Biochemist: The target is YjcQ protein from Lactococcus lactis subsp. cremoris: MAKDDFFYISYKILAYLYHAMKKGEKIDPGVFDPQNYRVSYPYLNDILEELKENGYIKGVSFIETKDGKLITGLSDIKITIKTRIAS

The starting nanobody, numbered sequentially along its chain, is: QVQLQESGGGLVQPGGSLRLSCAASGSIRGIYLMGWYRQAPGKQREQVATIGSHGGIYYADSVKGRFTISRDNAKNTVYLQMNSLKPEDTAVYYCNAEFSDSGGYMSNSWGQGTQVTVSS

Predicted structure:
Amino acid sequence: MAKDDFFYISYKILAYLYHAMKKGEKIDPGVFDPQNYRVSYPYLNDILEELKENGYIKGVSFIETKDGKLITGLSDIKITIKTRIAS
Amino acid sequence: QVQLQESGGGLVQPGGSLRLSCAASGSIRGIYLMGWYRQAPGKQREQVATIGSHGGIYYADSVKGRFTISRDNAKNTVYLQMNSLKPEDTAVYYCNAEFSDSGGYMSNSWGQGTQVTVSS
């Protein structure tokens, strides 16, 4: 679980989004539920932010608040052309 | 299907106040966040204030200290208290919600908008 859970979870998220896009399927919020990966909420948010910063996903924004990060746009999240090429 | 119904817009003098309400109804399993956006003629829609289910609150710099967002979870309703209104606040204000639908899938919805006009 240790070294590769960041990369493993990243891969699972991207593969799910790629599959959903290819099939025209709606997104199950479980893909964004940290309990499904046995990680913390901040850890999953870091993964999603890293994916956005590296250009693999788009349509989401991360806003720092005093009560934690607020993520907007998850219902419209998309993979990018970079993700399609790298996969 | 999910409907967002805004209310509370209108014409007000500079320095005045308005309170906007947005009620979400329909096939909703849970709401992740609700918020207010605004669009003035010839301008892009901008985020004004957003409140998350876990309590995170965002305000645009242009409205901080003047606007307050709040929610009533039992009614799936979000409010925007707008004080010290300026002519620059004139816009159509739109409500948005991100939610899980009755099938358990992620979705979002927009309201029809409510006009706010700040003019002497």
């Amino acid at each position: 679980m240790a070294k590769d859970d960041f990369f493993y979870i990243s891969y699972k998220i991207l593969a799910y989004l790629y599959h959903a896009m290819k099939k025209g399927e709606k997104i199950d919020p479980g893909v964004f539920d940290p309990q499904n990966y046995r990680v913390s909420y901040p850890y999953l948010n870091d993964i999603l932010e890293e994916l956005k910063e590296n250009g693999y996903i788009k349509g989401v924004s991360f806003i720092e608040t005093k009560d934690g990060k607020l993520i907007t746009g998850l219902s419209d999240i998309k993979i990018t052309i970079k993700t399609r090429i790298a996969s | 299907q999910v409907q967002l119904q805004e209310s509370g817009g209108g014409l007000v003098q500079p320095g005045g106040s308005l309170r906007l309400s947005c009620a979400a109804s329909g096939s909703i399993r849970g709401i992740y966040l609700m918020g207010w956006y605004r669009q003035a003629p010839g301008k892009q829609r901008e985020q004004v204030a957003t409140i998350g289910s876990h309590g995170g609150i965002y305000y645009a710099d242009s409205v901080k200290g003047r606007f307050t967002i709040s929610r009533d979870n039992a009614k799936n309703t979000v409010y925007l208290q707008m004080n010290s209104l300026k002519p620059e606040d004139t816009a159509v204000y739109y409500c948005n919600a991100e939610f899980s639908d009755s099938g358990g899938y992620m979705s979002n919805s927009w309201g029809q908008g409510t006009q706010v006009t700040v003019s002497s």

Structural biologist: Every structure and every change in binding here comes from prediction, and none from measurement.

Biochemist: The first mutant combines the nanobody substitutions Y32->L, H54->D and Y105->F. How does it fare?

Structural biologist: It ranks lower than the starting design, which remains our template for further changes. In the template, Y32 in CDR1 and H54 in CDR2 only graze target P29 and Y41, respectively, while Y105 in CDR3 lies against target K26, I27 and D28. The mutant has no reliable modelled pose, so I cannot single out a substitution.

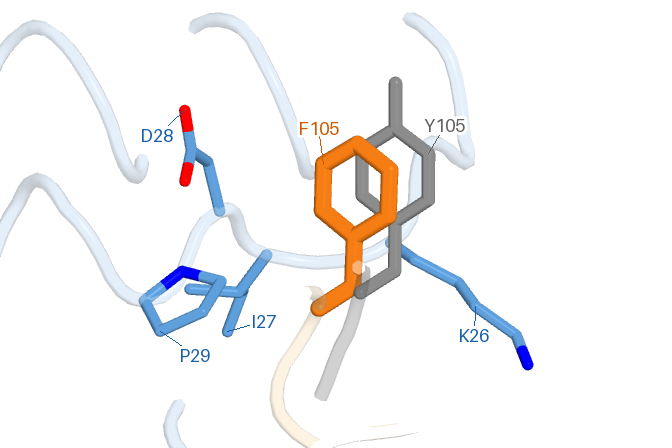
Y105->F beside target K26, I27, D28 and P29, with the old side chain gray, the new one orange and target residues blue. Only one of the repeated predictions is pictured each time, with dashes for its possible hydrogen bonds; the text follows the consensus of the predictions, so the two can differ.

Biochemist: What about G56->Q in CDR2?

Structural biologist: Predicted binding is stronger, and this becomes the template. Glycine hardly reaches target T65, D67 and L70. Glutamine rests against all three and hydrogen-bonds to the backbone of target K69, so its length and polar tip probably suit this partly polar surface. Elsewhere, binder Y32 settles against target P29, and binder E98 gains a hydrogen bond to target S75.

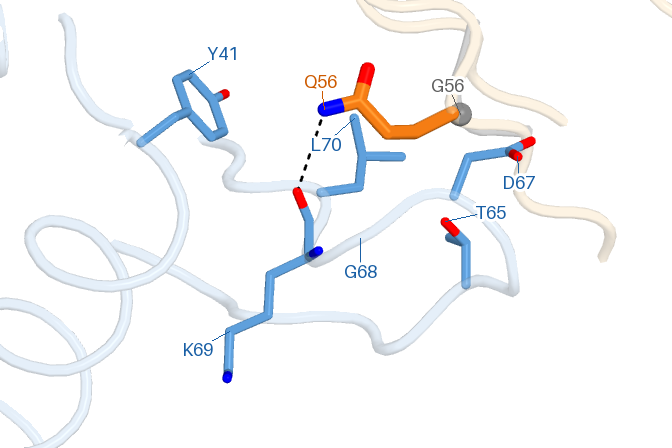
G56->Q with target T65, D67, G68, K69 and L70.

Biochemist: And Y105->R in CDR3?

Structural biologist: The mutant is predicted to bind more tightly, so R105 joins Q56 in the template. Tyrosine lies along target K26, I27 and D28. Arginine gives up I27, keeps the other two and adds a hydrogen bond to the K26 backbone. That bond, perhaps helped by positive charge near acidic D28, seems to outweigh the losses, which include binder Y32's packing against target P29.

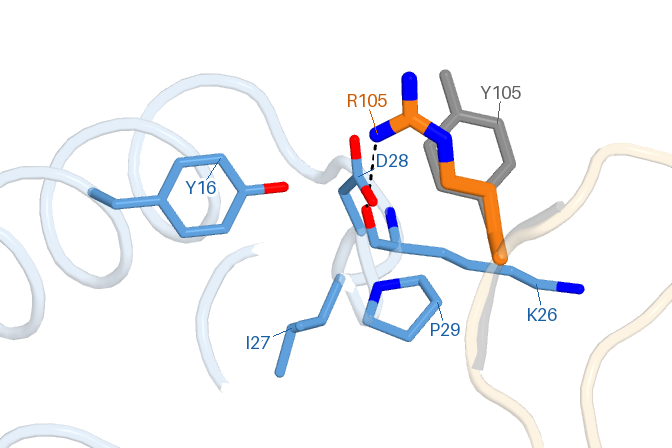
Y105->R with target Y16, K26, I27, D28 and P29.

Biochemist: Suppose we combine Y32->I, G52->S and S107->P, one in each CDR.

Structural biologist: Predicted affinity is far lower, and the template stands. The original residues are peripheral: Y32 brushes target P29, G52 brushes L70, and S107 brushes K26 and S75. No dependable pose emerges for the mutant. Replacing glycine or introducing proline restricts the backbone and might distort a loop, but these effects cannot be separated.

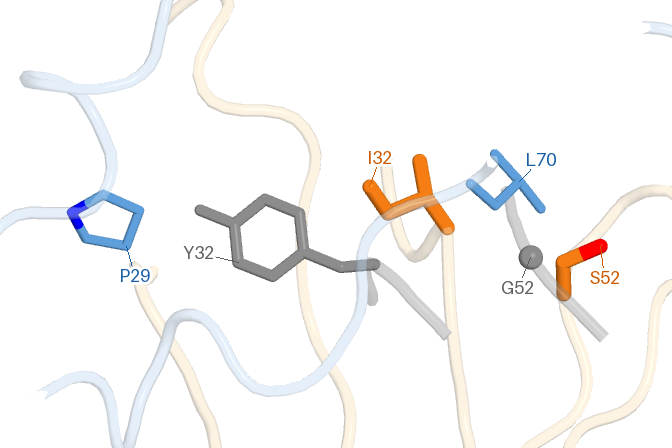
Y32->I and G52->S with target P29 and L70.

Biochemist: How about Q56->R, E98->K and G104->V?

Structural biologist: Together they are predicted to be very harmful, so none is kept. The model cannot place this mutant with confidence. In the template, Q56 covers target T65, D67 and L70, and G104 skims target P29. E98, in CDR3, hydrogen-bonds to the target backbone at G73, L74 and S75. Lysine cannot accept hydrogen bonds as glutamate does, which makes it a suspect, though only one of three.

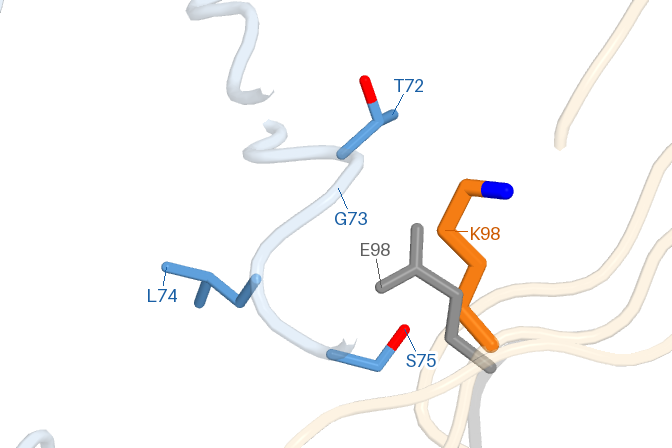
E98->K laid onto the template's pose, with target T72, G73, L74 and S75.

Biochemist: What does N108->S do in CDR3?

Structural biologist: Predicted binding is about the same, and the template keeps asparagine. N108 hydrogen-bonds to target S75 and D76, whereas the shorter serine holds only D76. Binder E98 also loses a bond to S75, while binder Q56 picks up target G68. Those bonds to S75 appear dispensable.

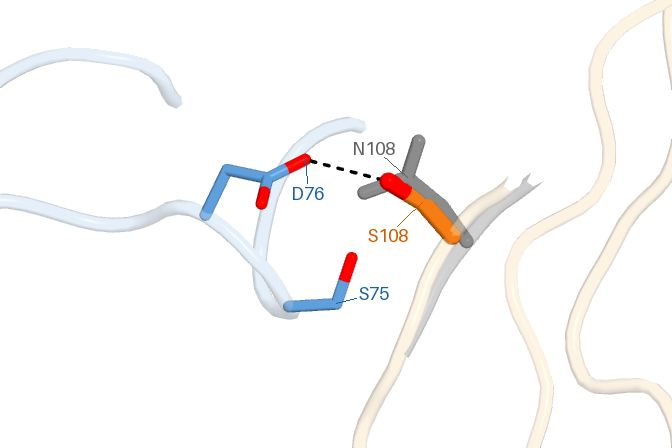
N108->S with target S75 and D76.

Biochemist: And its neighbour, S107->A?

Structural biologist: That is predicted to be harmless but no help, so it is not adopted. Serine makes glancing contact with target K26 and S75, and alanine with S75 alone. The hydroxyl apparently contributes little.

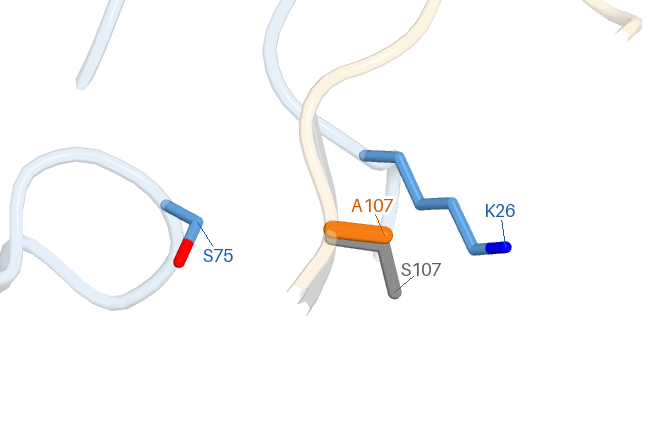
S107->A with target K26 and S75.

Biochemist: What happens with G103->S in the same loop?

Structural biologist: It ranks about level with the template, which stays as it is. Neither glycine nor serine keeps any steady contact with the target, and the loop seems to tolerate a small side chain here.

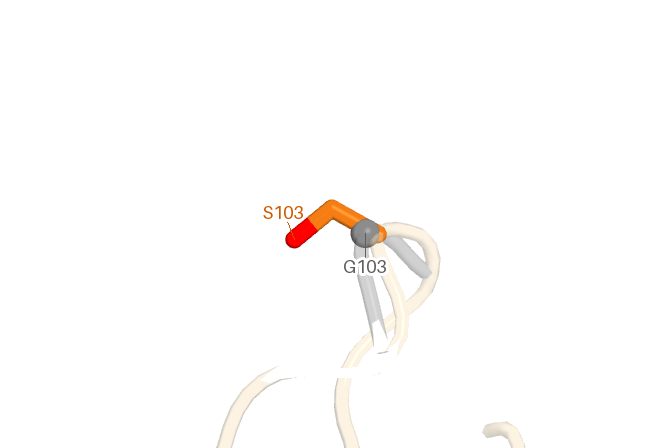
G103->S, with no target residue near enough to be drawn.

Biochemist: How does Q56->T compare?

Structural biologist: Predicted affinity is lower, so glutamine stays. Threonine retains target T65 and L70 but loses D67, and a new contact between binder L33 and target L70 does not make up the difference. The short, branched side chain probably cannot span the patch as glutamine does.

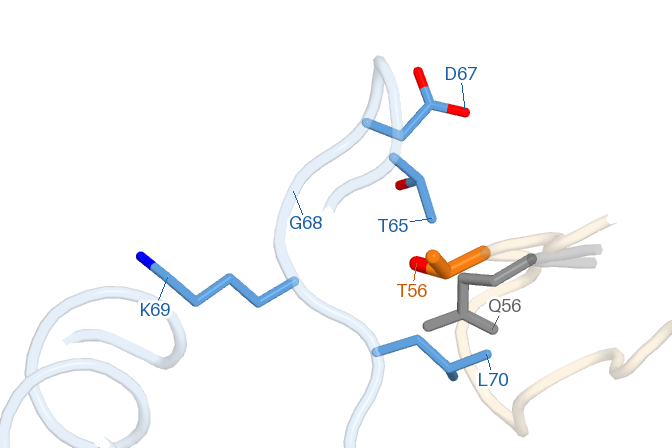
Q56->T with target T65, D67, G68, K69 and L70.

Biochemist: What about Y58->I, also in CDR2?

Structural biologist: This mutant is predicted to bind much more weakly and is set aside. Tyrosine rests on target I63. Isoleucine touches both I63 and L70, and binder L33 reaches L70 as well, so the contacts alone do not explain the drop. The broad, flat ring may offer a fit that a branched side chain cannot.

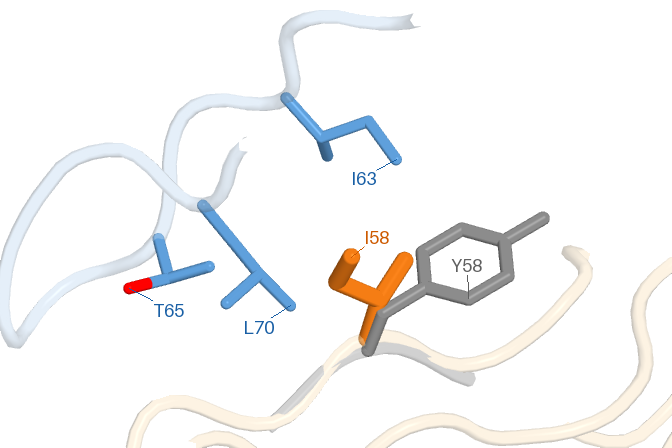
Y58->I with target I63, T65 and L70.

Biochemist: Take Y32->F, Q56->G and E98->D together.

Structural biologist: They rank far lower, leaving the template unchanged, and give no trustworthy pose. Y32 has only a faint contact with target P29 to lose. Glycine at 56 undoes an earlier gain at target T65, D67 and L70. Aspartate keeps E98's charge but is shorter and may fall short of the target backbone from G73 to S75. Their separate shares are unknown.

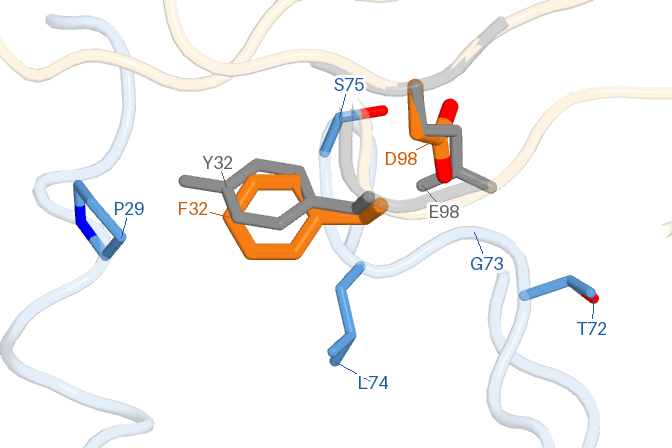
E98->D and Y32->F laid onto the template's pose, with target P29, T72, G73, L74 and S75.

Biochemist: And Y58->Q?

Structural biologist: Predicted binding is weaker, though the fall is smaller than with isoleucine, and we keep tyrosine. Glutamine still meets target I63, while binder L33 gains target L70 and binder R105 gains target I27. Again the contacts do not account for the result, but it fits a preference for the ring.

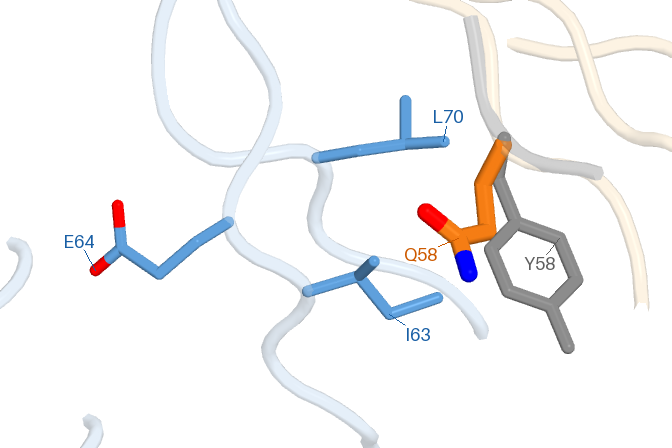
Y58->Q with target I63, E64 and L70.

Biochemist: What comes of H54->K, S107->D and N108->S?

Structural biologist: Predicted affinity is higher, and all three enter the template. H54 has no steady contact, and lysine only grazes target Y41. Where S107 merely brushes target K26, aspartate lies against it and forms a salt bridge, joining the one from binder D101. S108 keeps the bond to target D76, while it and binder E98 each lose a bond to S75.

N108->S made little difference alone, so the new charge pair is a plausible source of the gain. No mutant separates it from K54, however.

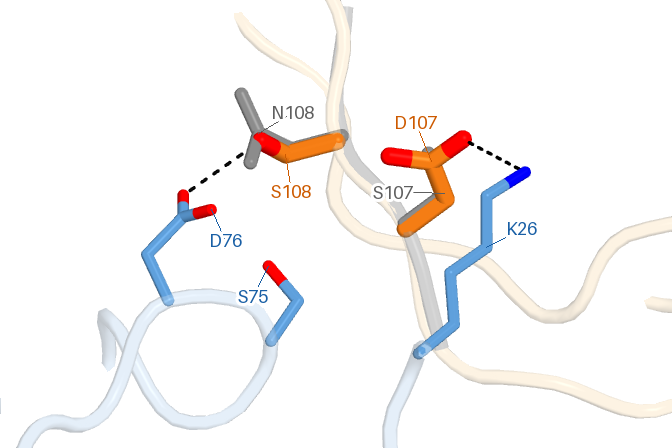
N108->S and S107->D with target K26, S75 and D76.

Biochemist: What does Q56->W give?

Structural biologist: It is predicted to be strongly harmful, so the template retains glutamine. Tryptophan keeps target D67 and L70 and adds G68 and K69, but leaves T65. Its rigid bulk may sit poorly against this polar loop. With glycine and threonine also ranking below glutamine, the site seems to favor reach combined with flexibility.

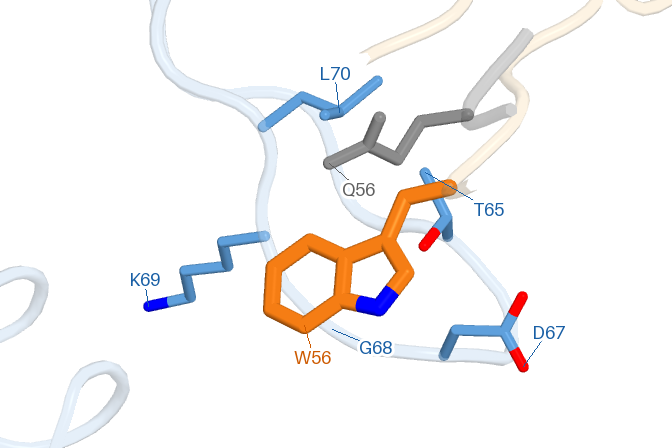
Q56->W with target T65, D67, G68, K69 and L70.

Biochemist: How does Y58->L fare?

Structural biologist: The mutant ranks far lower, and tyrosine stays. Leucine touches target I63 just as tyrosine does, so the contacts offer no explanation. Taken with isoleucine and glutamine, it suggests that tyrosine's shape, or possibly its hydroxyl, matters more than hydrophobicity alone.

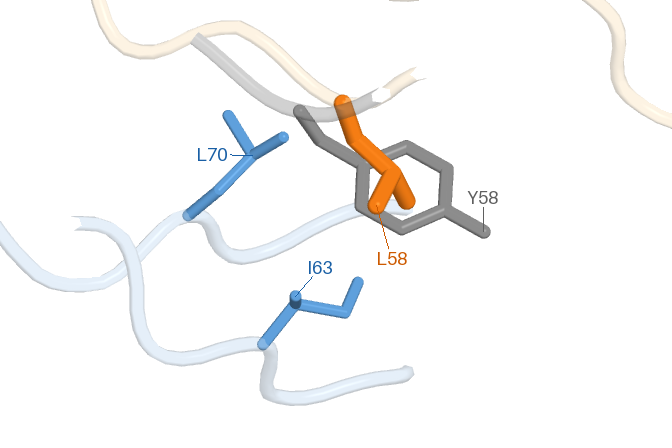
Y58->L with target I63 and L70.

Biochemist: And G52->I, E98->L and D101->E?

Structural biologist: Predicted binding is much weaker, and none is carried forward. There is no convincing pose to inspect. Isoleucine adds bulk where G52 skims target L70. Leucine cannot make the side-chain hydrogen bonds open to E98, which lies against target T72 and G73 and bonds to the G73 and L74 backbone. Glutamate lengthens the side chain that forms D101's salt bridge to target K26. Any of these could contribute.

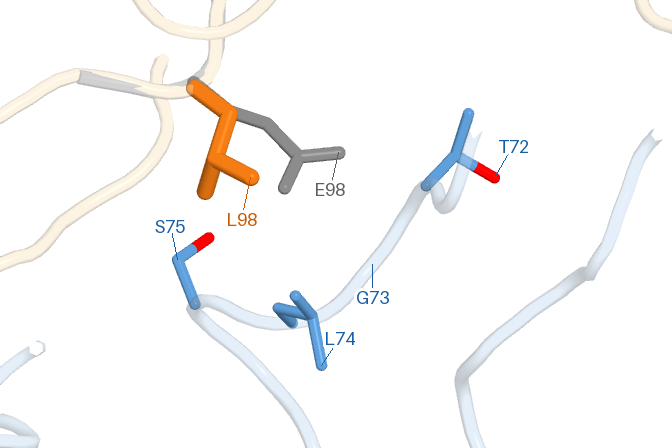
E98->L laid onto the template's pose, with target T72, G73, L74 and S75.

Biochemist: Which design comes out best overall?

Structural biologist: The one carrying H54->K, G56->Q, Y105->R, S107->D and N108->S. It ranks far higher than the start, although its predicted interface is only moderately certain.

Its sequence is: QVQLQESGGGLVQPGGSLRLSCAASGSIRGIYLMGWYRQAPGKQREQVATIGSKGQIYYADSVKGRFTISRDNAKNTVYLQMNSLKPEDTAVYYCNAEFSDSGGRMDSSWGQGTQVTVSS

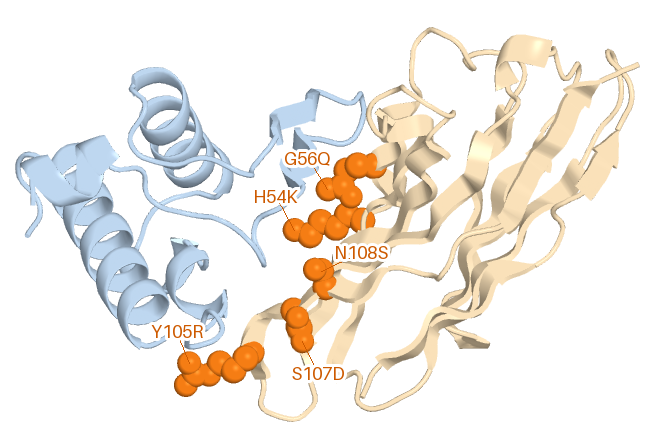
The whole final complex, with the target pale blue, the binder pale orange and the side chains that differ from the start as orange spheres.

Biochemist: What does this target want from a binder?

Structural biologist: In CDR2, the predictions favor a long, flexible, polar glutamine at 56 across target T65, D67 and L70, and tyrosine at 58 against target I63. In CDR3, they favor arginine at 105 bonding to the target's K26 backbone. The best design also flanks that lysine with aspartates at 101 and 107, and a small polar residue at 108 suffices for target D76.

Binder M106 pairs backbone to backbone with target I27 and nestles among I27, P29, F32, L74 and S75, while binder L33 and T50 meet target T72 and L70. These three are never varied, so their preferences are untested. Glutamate at 98, which holds the target's G73 and L74 backbone, looks worth keeping, though it is only ever replaced alongside other residues.

The predictions argue against glycine, threonine or tryptophan at 56 and against isoleucine, leucine or glutamine at 58. They also suggest caution at 32 and 52, where every replacement belongs to a combination that ranks lower.